# Varying a minibinder against an Aequorivita KTSC domain-containing protein

The surface covered by this 82-residue helical minibinder consists of a long loop and the neighbouring strands of its target, a KTSC domain-containing protein from Aequorivita. Every effect on binding described here comes from calculation on modelled structures, with nothing measured experimentally.

Target sequence: MIFKTTLALFSVFIISCGPMQNQPAGNENNSSEMEAKKMIAEGYLAGKIIYSNLKDDCEYTIQLESGERGIYYVDPVNLKEKFKQENQAVWVKYNGLRQMNRCNKAIPVEVTSIVNRTE

Starting binder: SMLEEFLSRFPPEEREENKRLVRESSSVEVQYNSLLRRGYELGLITEEEVEELYDRYASAYYLLASKEEREEMKRILDEFLQ

This is the structural model for those sequences.
Amino acid sequence: MIFKTTLALFSVFIISCGPMQNQPAGNENNSSEMEAKKMIAEGYLAGKIIYSNLKDDCEYTIQLESGERGIYYVDPVNLKEKFKQENQAVWVKYNGLRQMNRCNKAIPVEVTSIVNRTE
Amino acid sequence: SMLEEFLSRFPPEEREENKRLVRESSSVEVQYNSLLRRGYELGLITEEEVEELYDRYASAYYLLASKEEREEMKRILDEFLQ
Repeated sequence: MIFKTTLALFSVFIISCGPMQNQPAGNENNSSEMEAKKMIAEGYLAGKIIYSNLKDDCEYTIQLESGERGIYYVDPVNLKEKFKQENQAVWVKYNGLRQMNRCNKAIPVEVTSIVNRTE
Repeated sequence: SMLEEFLSRFPPEEREENKRLVRESSSVEVQYNSLLRRGYELGLITEEEVEELYDRYASAYYLLASKEEREEMKRILDEFLQ
């Protein structure tokens, strides 16, 4: 760079083992895009776990977004403990329930599949 | 409509609570479901009538309502709260 100059020296390294290209950071973006494409093709929605300790609110909801609806929230009545972590990103599938709201924020749903999502 | 008739059952004393429930969500589906829950708790609607509203408005209840359906439901709700 400096022109390159020659320092060259600086630039030598030399990645000795995996020489094709610099690895790292770019790889993460590609991996995340491939994950998202696969999950969306399989019918998953991208969501985020939201915690609230307010009275008359649901303790854990899932924040979702769709083009028609924008941001919306569902109340996962059967959410497993491992997903009860504030701000955890998830891929989720759910069905609506024939049930009155348990809180003012969200429609109750049954989670049929949920896994961690890499942001 | 069936929804307008239900909303008309709320007494004036409930108006501030009705406004609060609507204000706490921007999703019209949540707003209606919360008002339905409130009406049921107050004895303004029977379990059979709740089922009938769910049947008639299933698309909103299952979060499948179209934009046009949501806009109409919002119009009804805005008129109710004027």

The target loop, from Leu97 to Pro108, offers charged Arg98, hydrophobic Met100 and Ile107, and polar Asn101 and Asn104. Beside it lie Glu68 and the strand residues Arg69, Tyr72 and Tyr73. The binder meets this surface mainly through helices 3 and 4. Each trial alters the best design so far, called the incumbent, and is compared with it.

## Trial 1: V30A and Y54F

With V30A in helix 3 and Y54F in helix 4, computed binding goes up sharply. Val30 lies against the target's Lys105, Ala106 and Ile107; the smaller Ala30 keeps Ala106 and hydrogen-bonds through its backbone to Asn101. Nearby, the binder's Ser25 and Ser26 gain hydrogen bonds to the target backbone, suggesting a closer fit.

Phe54 loses the tyrosine's hydrogen bond to the target's Met100 backbone but rests against Arg98, Gln99 and Met100. This trial alone cannot divide the credit, and both changes carry forward.

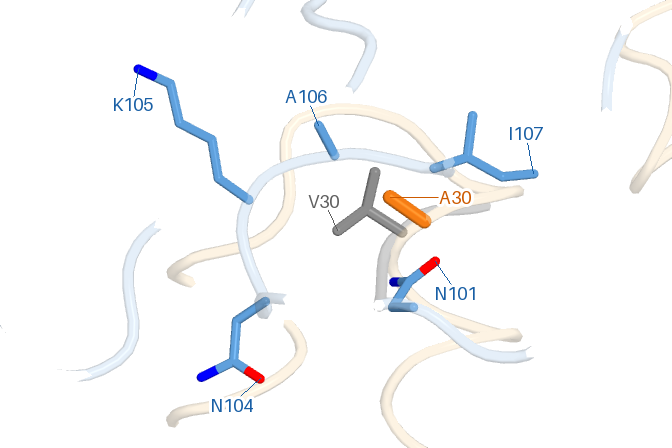
V30A beside Asn101 and Asn104 to Ile107, with the old side chain gray, the new one orange and target residues blue. In every panel, a dashed line is a polar contact in that particular model; the description keeps to bonds found in a majority of the models.

## Trial 2: R37N and R70N

Combining R37N in helix 3 with R70N in helix 5 sends computed binding far down. In the incumbent, Arg37 lies on the target's Met100 and hydrogen-bonds to the backbone of Asn101 and Arg102, while Arg70 forms a salt bridge with target Glu68. Short, neutral asparagine probably cannot do the same work, but the variant has no reliable pose to inspect.

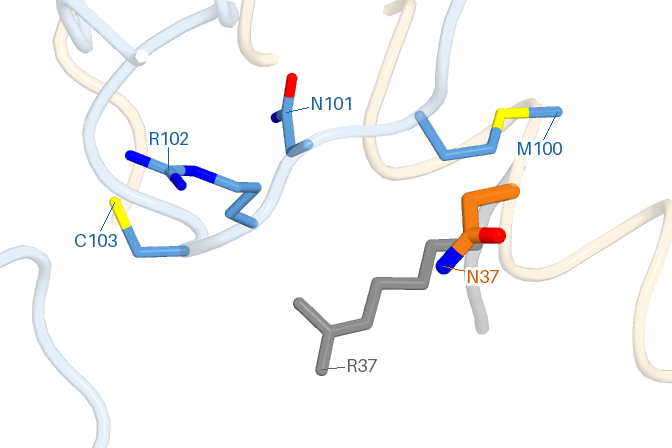
R37N with target residues Met100 to Cys103.

## Trial 3: S34Y and R70H

S34Y in helix 3, together with R70H, also drives computed binding steeply down. The binder's Ser34 hydrogen-bonds to target Asn101 and the Asn104 backbone. Tyrosine may be too large there, and histidine may lose the salt bridge to target Glu68. The variant cannot be placed with confidence, so neither idea is confirmed.

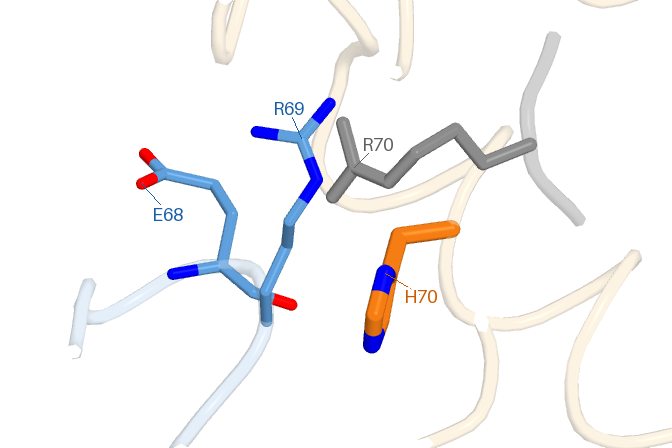
R70H near target Glu68 and Arg69.

## Trial 4: A30V

When A30V restores valine, computed binding goes down. Valine regains the target's Lys105 and Ile107, but the binder's Ser25 loses its bond to Asn104, and Ser26 loses its Tyr72 contact and Tyr73 bond. This isolates a benefit of alanine, which stays: extra bulk seems to hold the neighbouring binder loop away.

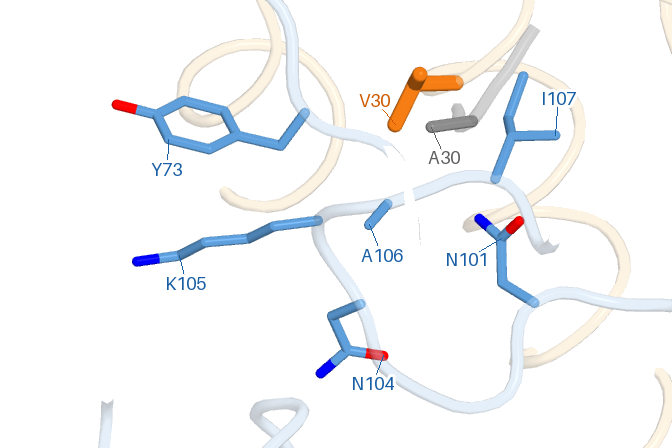
A30V among target Tyr73, Asn101 and Asn104 to Ile107.

## Trial 5: S26P and R37K

Pairing S26P, in the loop before helix 3, with R37K leaves computed binding about level. Pro26 touches the target's Tyr73 and Lys105 without serine's hydrogen bonds. Lys37 keeps the Met100 contact and Asn101 backbone bond but lets go of Arg102, so another long, positive side chain appears adequate. The incumbent stays.

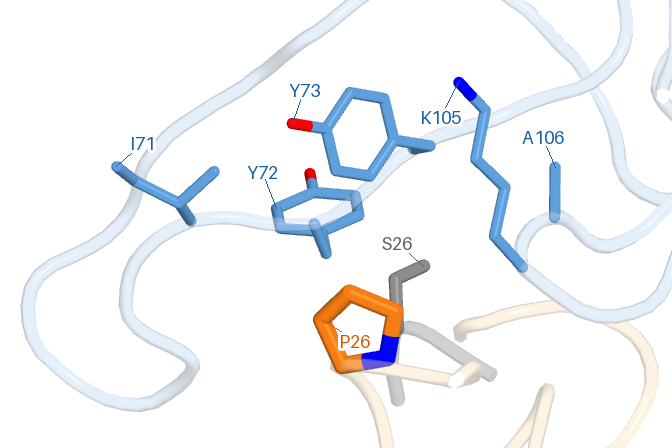
S26P beside target Tyr72, Tyr73 and Lys105.

## Trial 6: S26T

S26T makes little difference to computed binding and is not kept. Threonine trades serine's contacts with target Tyr72, Tyr73 and Lys105 for a hydrogen bond to the Ile71 backbone. New packing elsewhere, including binder Glu24 on target Asn104, may compensate.

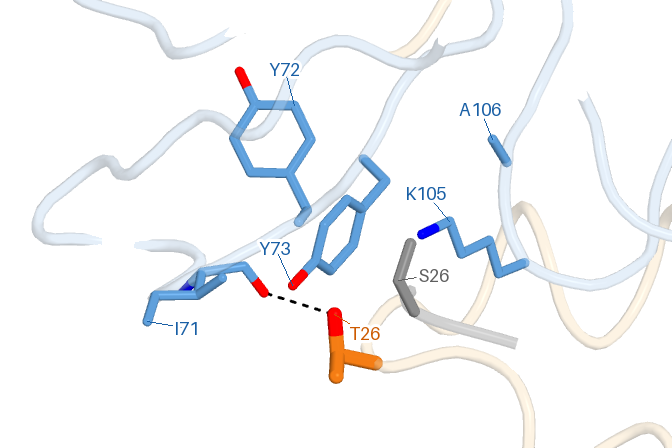
S26T beside target Ile71 to Tyr73 and Lys105.

## Trial 7: S25W and S26W

With S25W and S26W, computed binding goes down heavily. The incumbent's serines hydrogen-bond to the target backbone, Ser25 at Asn104 and Ser26 at Tyr73 and Lys105. Adjacent tryptophans plausibly crowd this close approach, although no dependable pose emerges to show it.

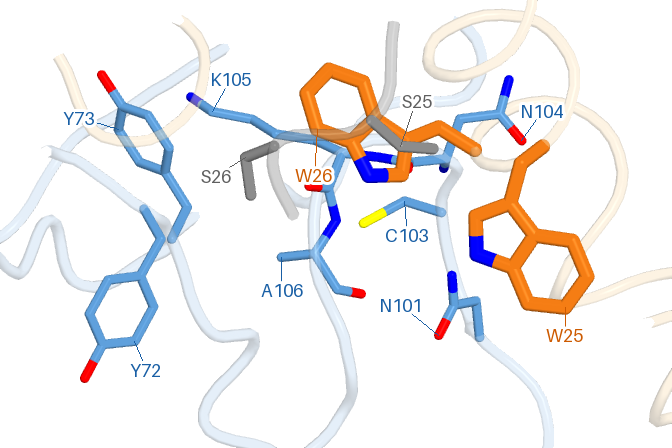
S25W and S26W laid onto the incumbent's pose, near target Tyr72, Tyr73, Asn104 and Lys105.

## Trial 8: Y61F

Y61F removes a hydroxyl from helix 4, and computed binding goes up. Tyr61 only grazes the target's Gly96, Leu97, Gln99 and Ile107, and Phe61 merely brushes Leu97 and Ile107. The binder's Ser26 also slips off target Tyr72. These contacts do not explain the gain, but Phe61 joins the incumbent.

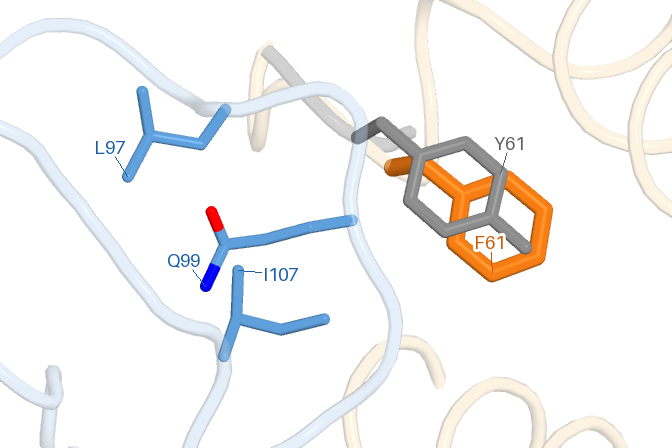
Y61F near target Leu97, Gln99 and Ile107.

## Trial 9: T46S and K74D

After T46S in a loop and K74D in helix 5, computed binding is essentially unchanged. Neither position has a lasting target contact before or after, which may be why even a charge reversal is tolerated. Neither change is kept.

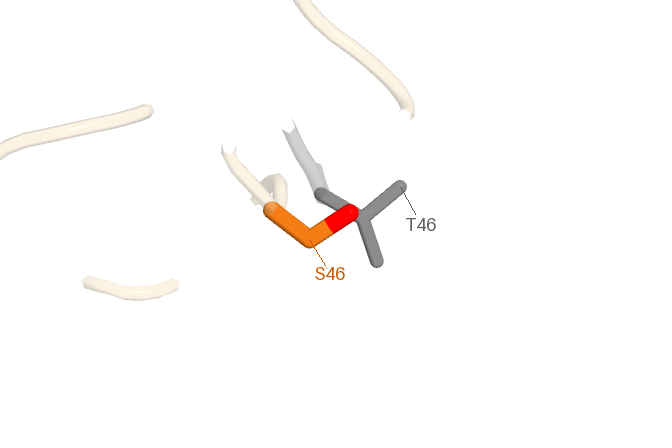
T46S, with no target residue close enough to draw.

## Trial 10: E29W and R70E

E29W in helix 3 and R70E together bring computed binding down. Trp29 keeps the target's Ile107 and lies against Arg69 and Tyr72, but forfeits glutamate's salt bridge to Arg69. Position 70 switches its salt bridge from target Glu68 to Arg69, and binder Leu63 loses target Tyr94. The new contacts apparently fail to repay the losses.

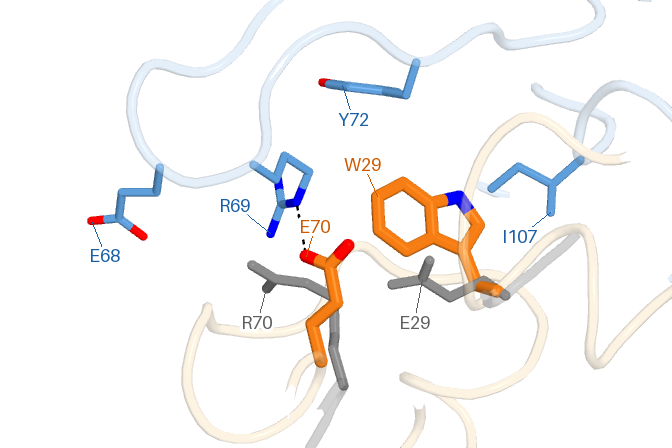
E29W and R70E with target Glu68, Arg69, Tyr72 and Ile107.

## Trial 11: E24Q

With E24Q in helix 2, computed binding holds roughly steady. Glutamine preserves the hydrogen bond to target Asn104 and adds packing there, suggesting that the negative charge is dispensable. The incumbent retains Glu24.

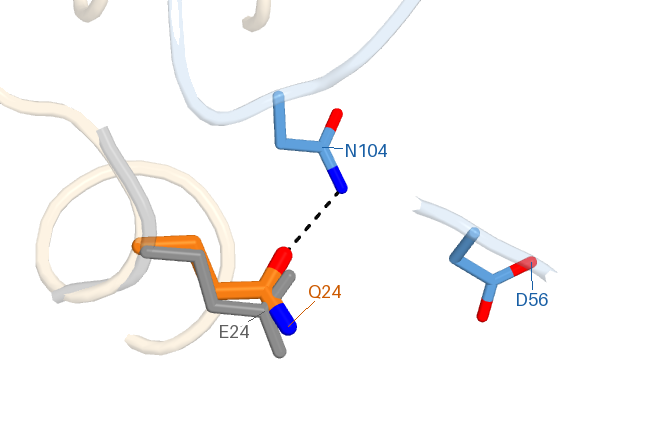
E24Q near target Asp56 and Asn104.

## Trial 12: L21I and K67H

L21I in helix 2 and K67H in helix 5 move computed binding up, and both carry forward. Ile21 touches target Asn104, as leucine does. Whereas Lys67 scarcely reaches target Glu68, His67 packs against it and hydrogen-bonds to it, and binder Arg70 gains a bond to its backbone. Histidine looks the likelier contributor, though this pair does not isolate it.

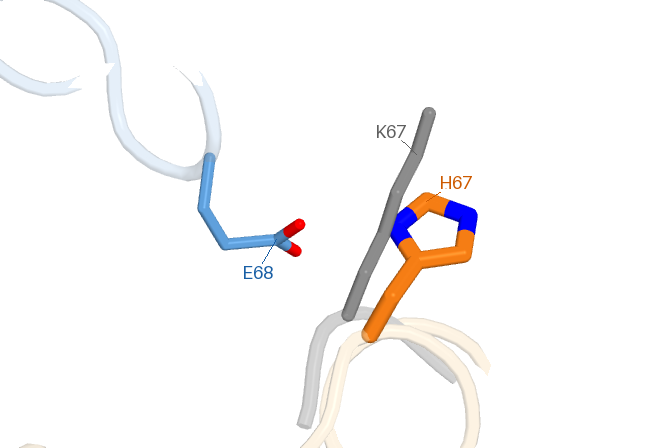
K67H beside target Glu68.

## Trial 13: S26W and A30L

Under S26W and A30L, computed binding goes a long way down. Trp26 still touches the target's Tyr72 and Tyr73, and Leu30 spreads across Asn104 to Ile107 while losing alanine's bond to Asn101. Meanwhile the binder's Ile21, Glu24 and Ser25 all lose target Asn104. As with Val30, added bulk seems to cost neighbouring contacts, though either change could be responsible.

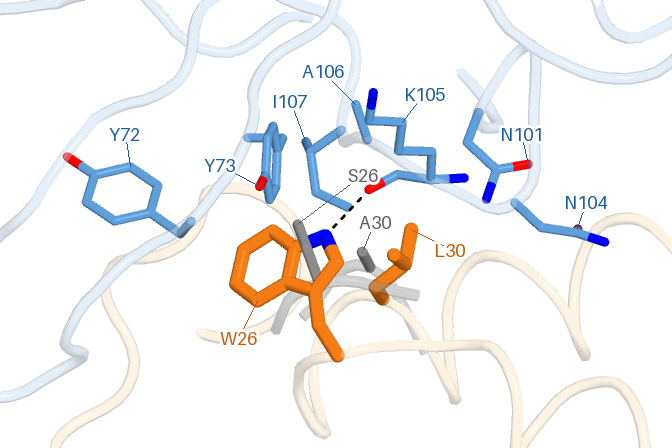
S26W and A30L among target Tyr72, Tyr73 and Asn104 to Ile107.

## Trial 14: S26V and Y62P

S26V, combined with Y62P in helix 4, takes computed binding sharply down. Val26 retains only packing on target Tyr73. Tyr62 covers the target's Gly96, Leu97 and Arg98, whereas proline reaches just Gly96, and helix 5 loses some contact with Glu68. Proline may also distort its helix, but its share of the loss is unknown.

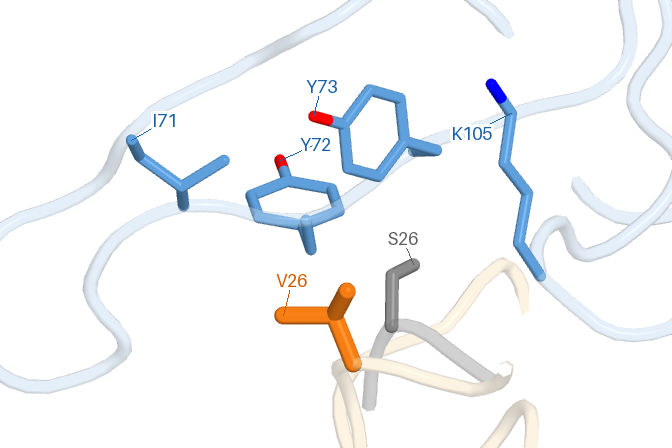
S26V near target Ile71 to Tyr73 and Lys105.

## Trial 15: F54T and D55Y

When helix 4 receives F54T and D55Y, computed binding goes down markedly. Thr54 lacks the ring's contact with target Met100, and Tyr55 replaces a salt bridge to Arg98 with packing alone. The binder shifts, gaining contacts through Ser59 and Tyr62 while its Glu29 and Asn33 leave target Ile107. The original pair probably helps seat the binder.

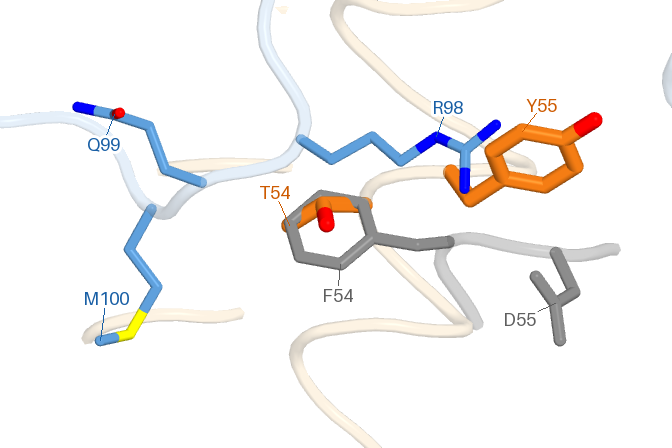
F54T and D55Y against target Arg98, Gln99 and Met100.

## Trial 16: S34E

S34E alone pushes computed binding far down. Glutamate still hydrogen-bonds to target Asn101 but loses serine's hold on Asn104, as do the binder's Ile21, Glu24 and Ser25. Together with the variant containing Tyr34, this suggests room for only a small side chain.

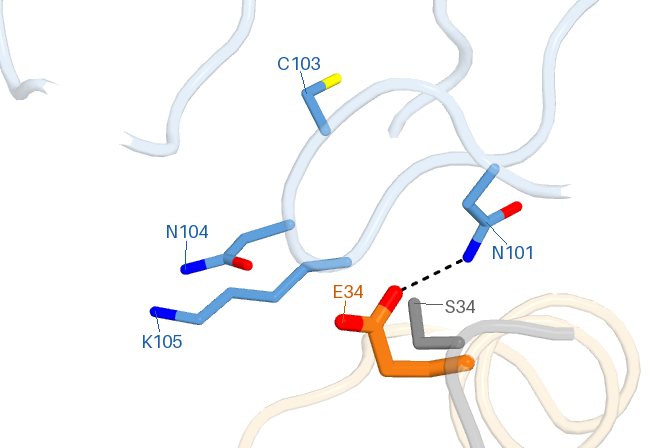
S34E beside target Asn101 and Cys103 to Lys105.

## Trial 17: H67R

With H67R, computed binding goes down. Histidine's packing on target Glu68 disappears, and Arg67 bonds to that residue only through its own backbone. Since lysine also engages it poorly, fit seems to matter more here than positive charge. His67 stays.

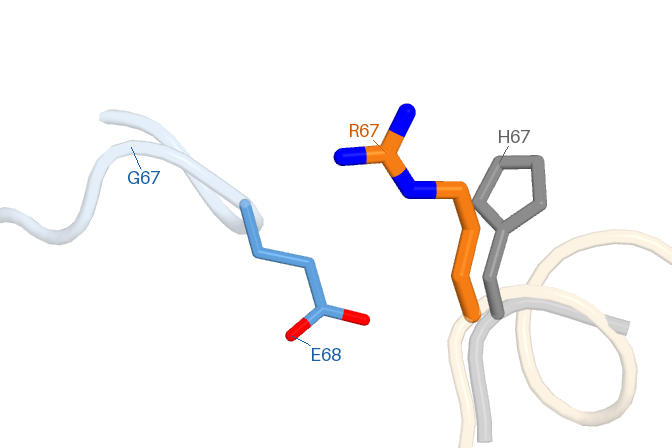
H67R near target Gly67 and Glu68.

## Trial 18: F54Q and D55W

F54Q with D55W sends computed binding steeply down. The changes remove the ring lying along target Arg98 to Met100 and the charge paired with Arg98. Those losses could explain both this result and trial 15, but the pose here is too uncertain to read new contacts.

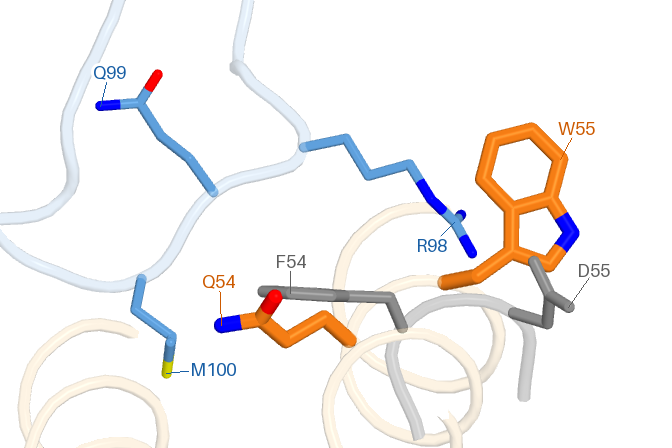
F54Q and D55W laid onto the incumbent's pose, beside target Arg98 to Met100.

## The final design

The best design comes from trial 12 and carries L21I, V30A, Y54F, Y61F and K67H. Its computed binding is far above that of the start, and its interface is predicted with confidence.

Final binder: SMLEEFLSRFPPEEREENKRIVRESSSVEAQYNSLLRRGYELGLITEEEVEELFDRYASAFYLLASHEEREEMKRILDEFLQ

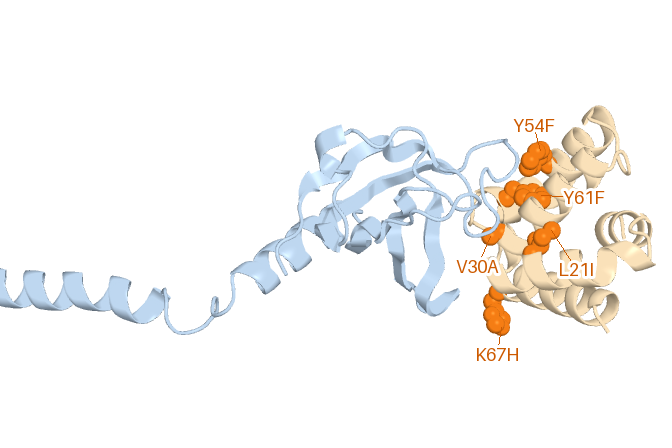
The final complex, with the target pale blue, the binder pale orange and side chains that differ from the start as orange spheres.

## What this target wants from a binder

The predictions favor small binder residues, Ala30 and Ser34, against the target loop from Asn101 to Ala106, apparently letting positions 21, 24 and 25 reach Asn104. They also favor His67 against target Glu68, and Phe61 at the fringe for reasons that remain unclear.

Evidence from paired changes is less specific. It supports a long, positive side chain at 37 and phenylalanine at 54 around target Met100, acidic residues at 29 and 55 facing Arg69 and Arg98, tyrosine at 62 over Gly96 to Arg98, and arginine at 70 beside Glu68.

Binder positions 24, 26, 46 and 74 tolerate some variation. The predictions argue against bulk at 30 or 34, tryptophans in the loop at 25 and 26, proline at 62, and trading salt bridges for large aromatic rings.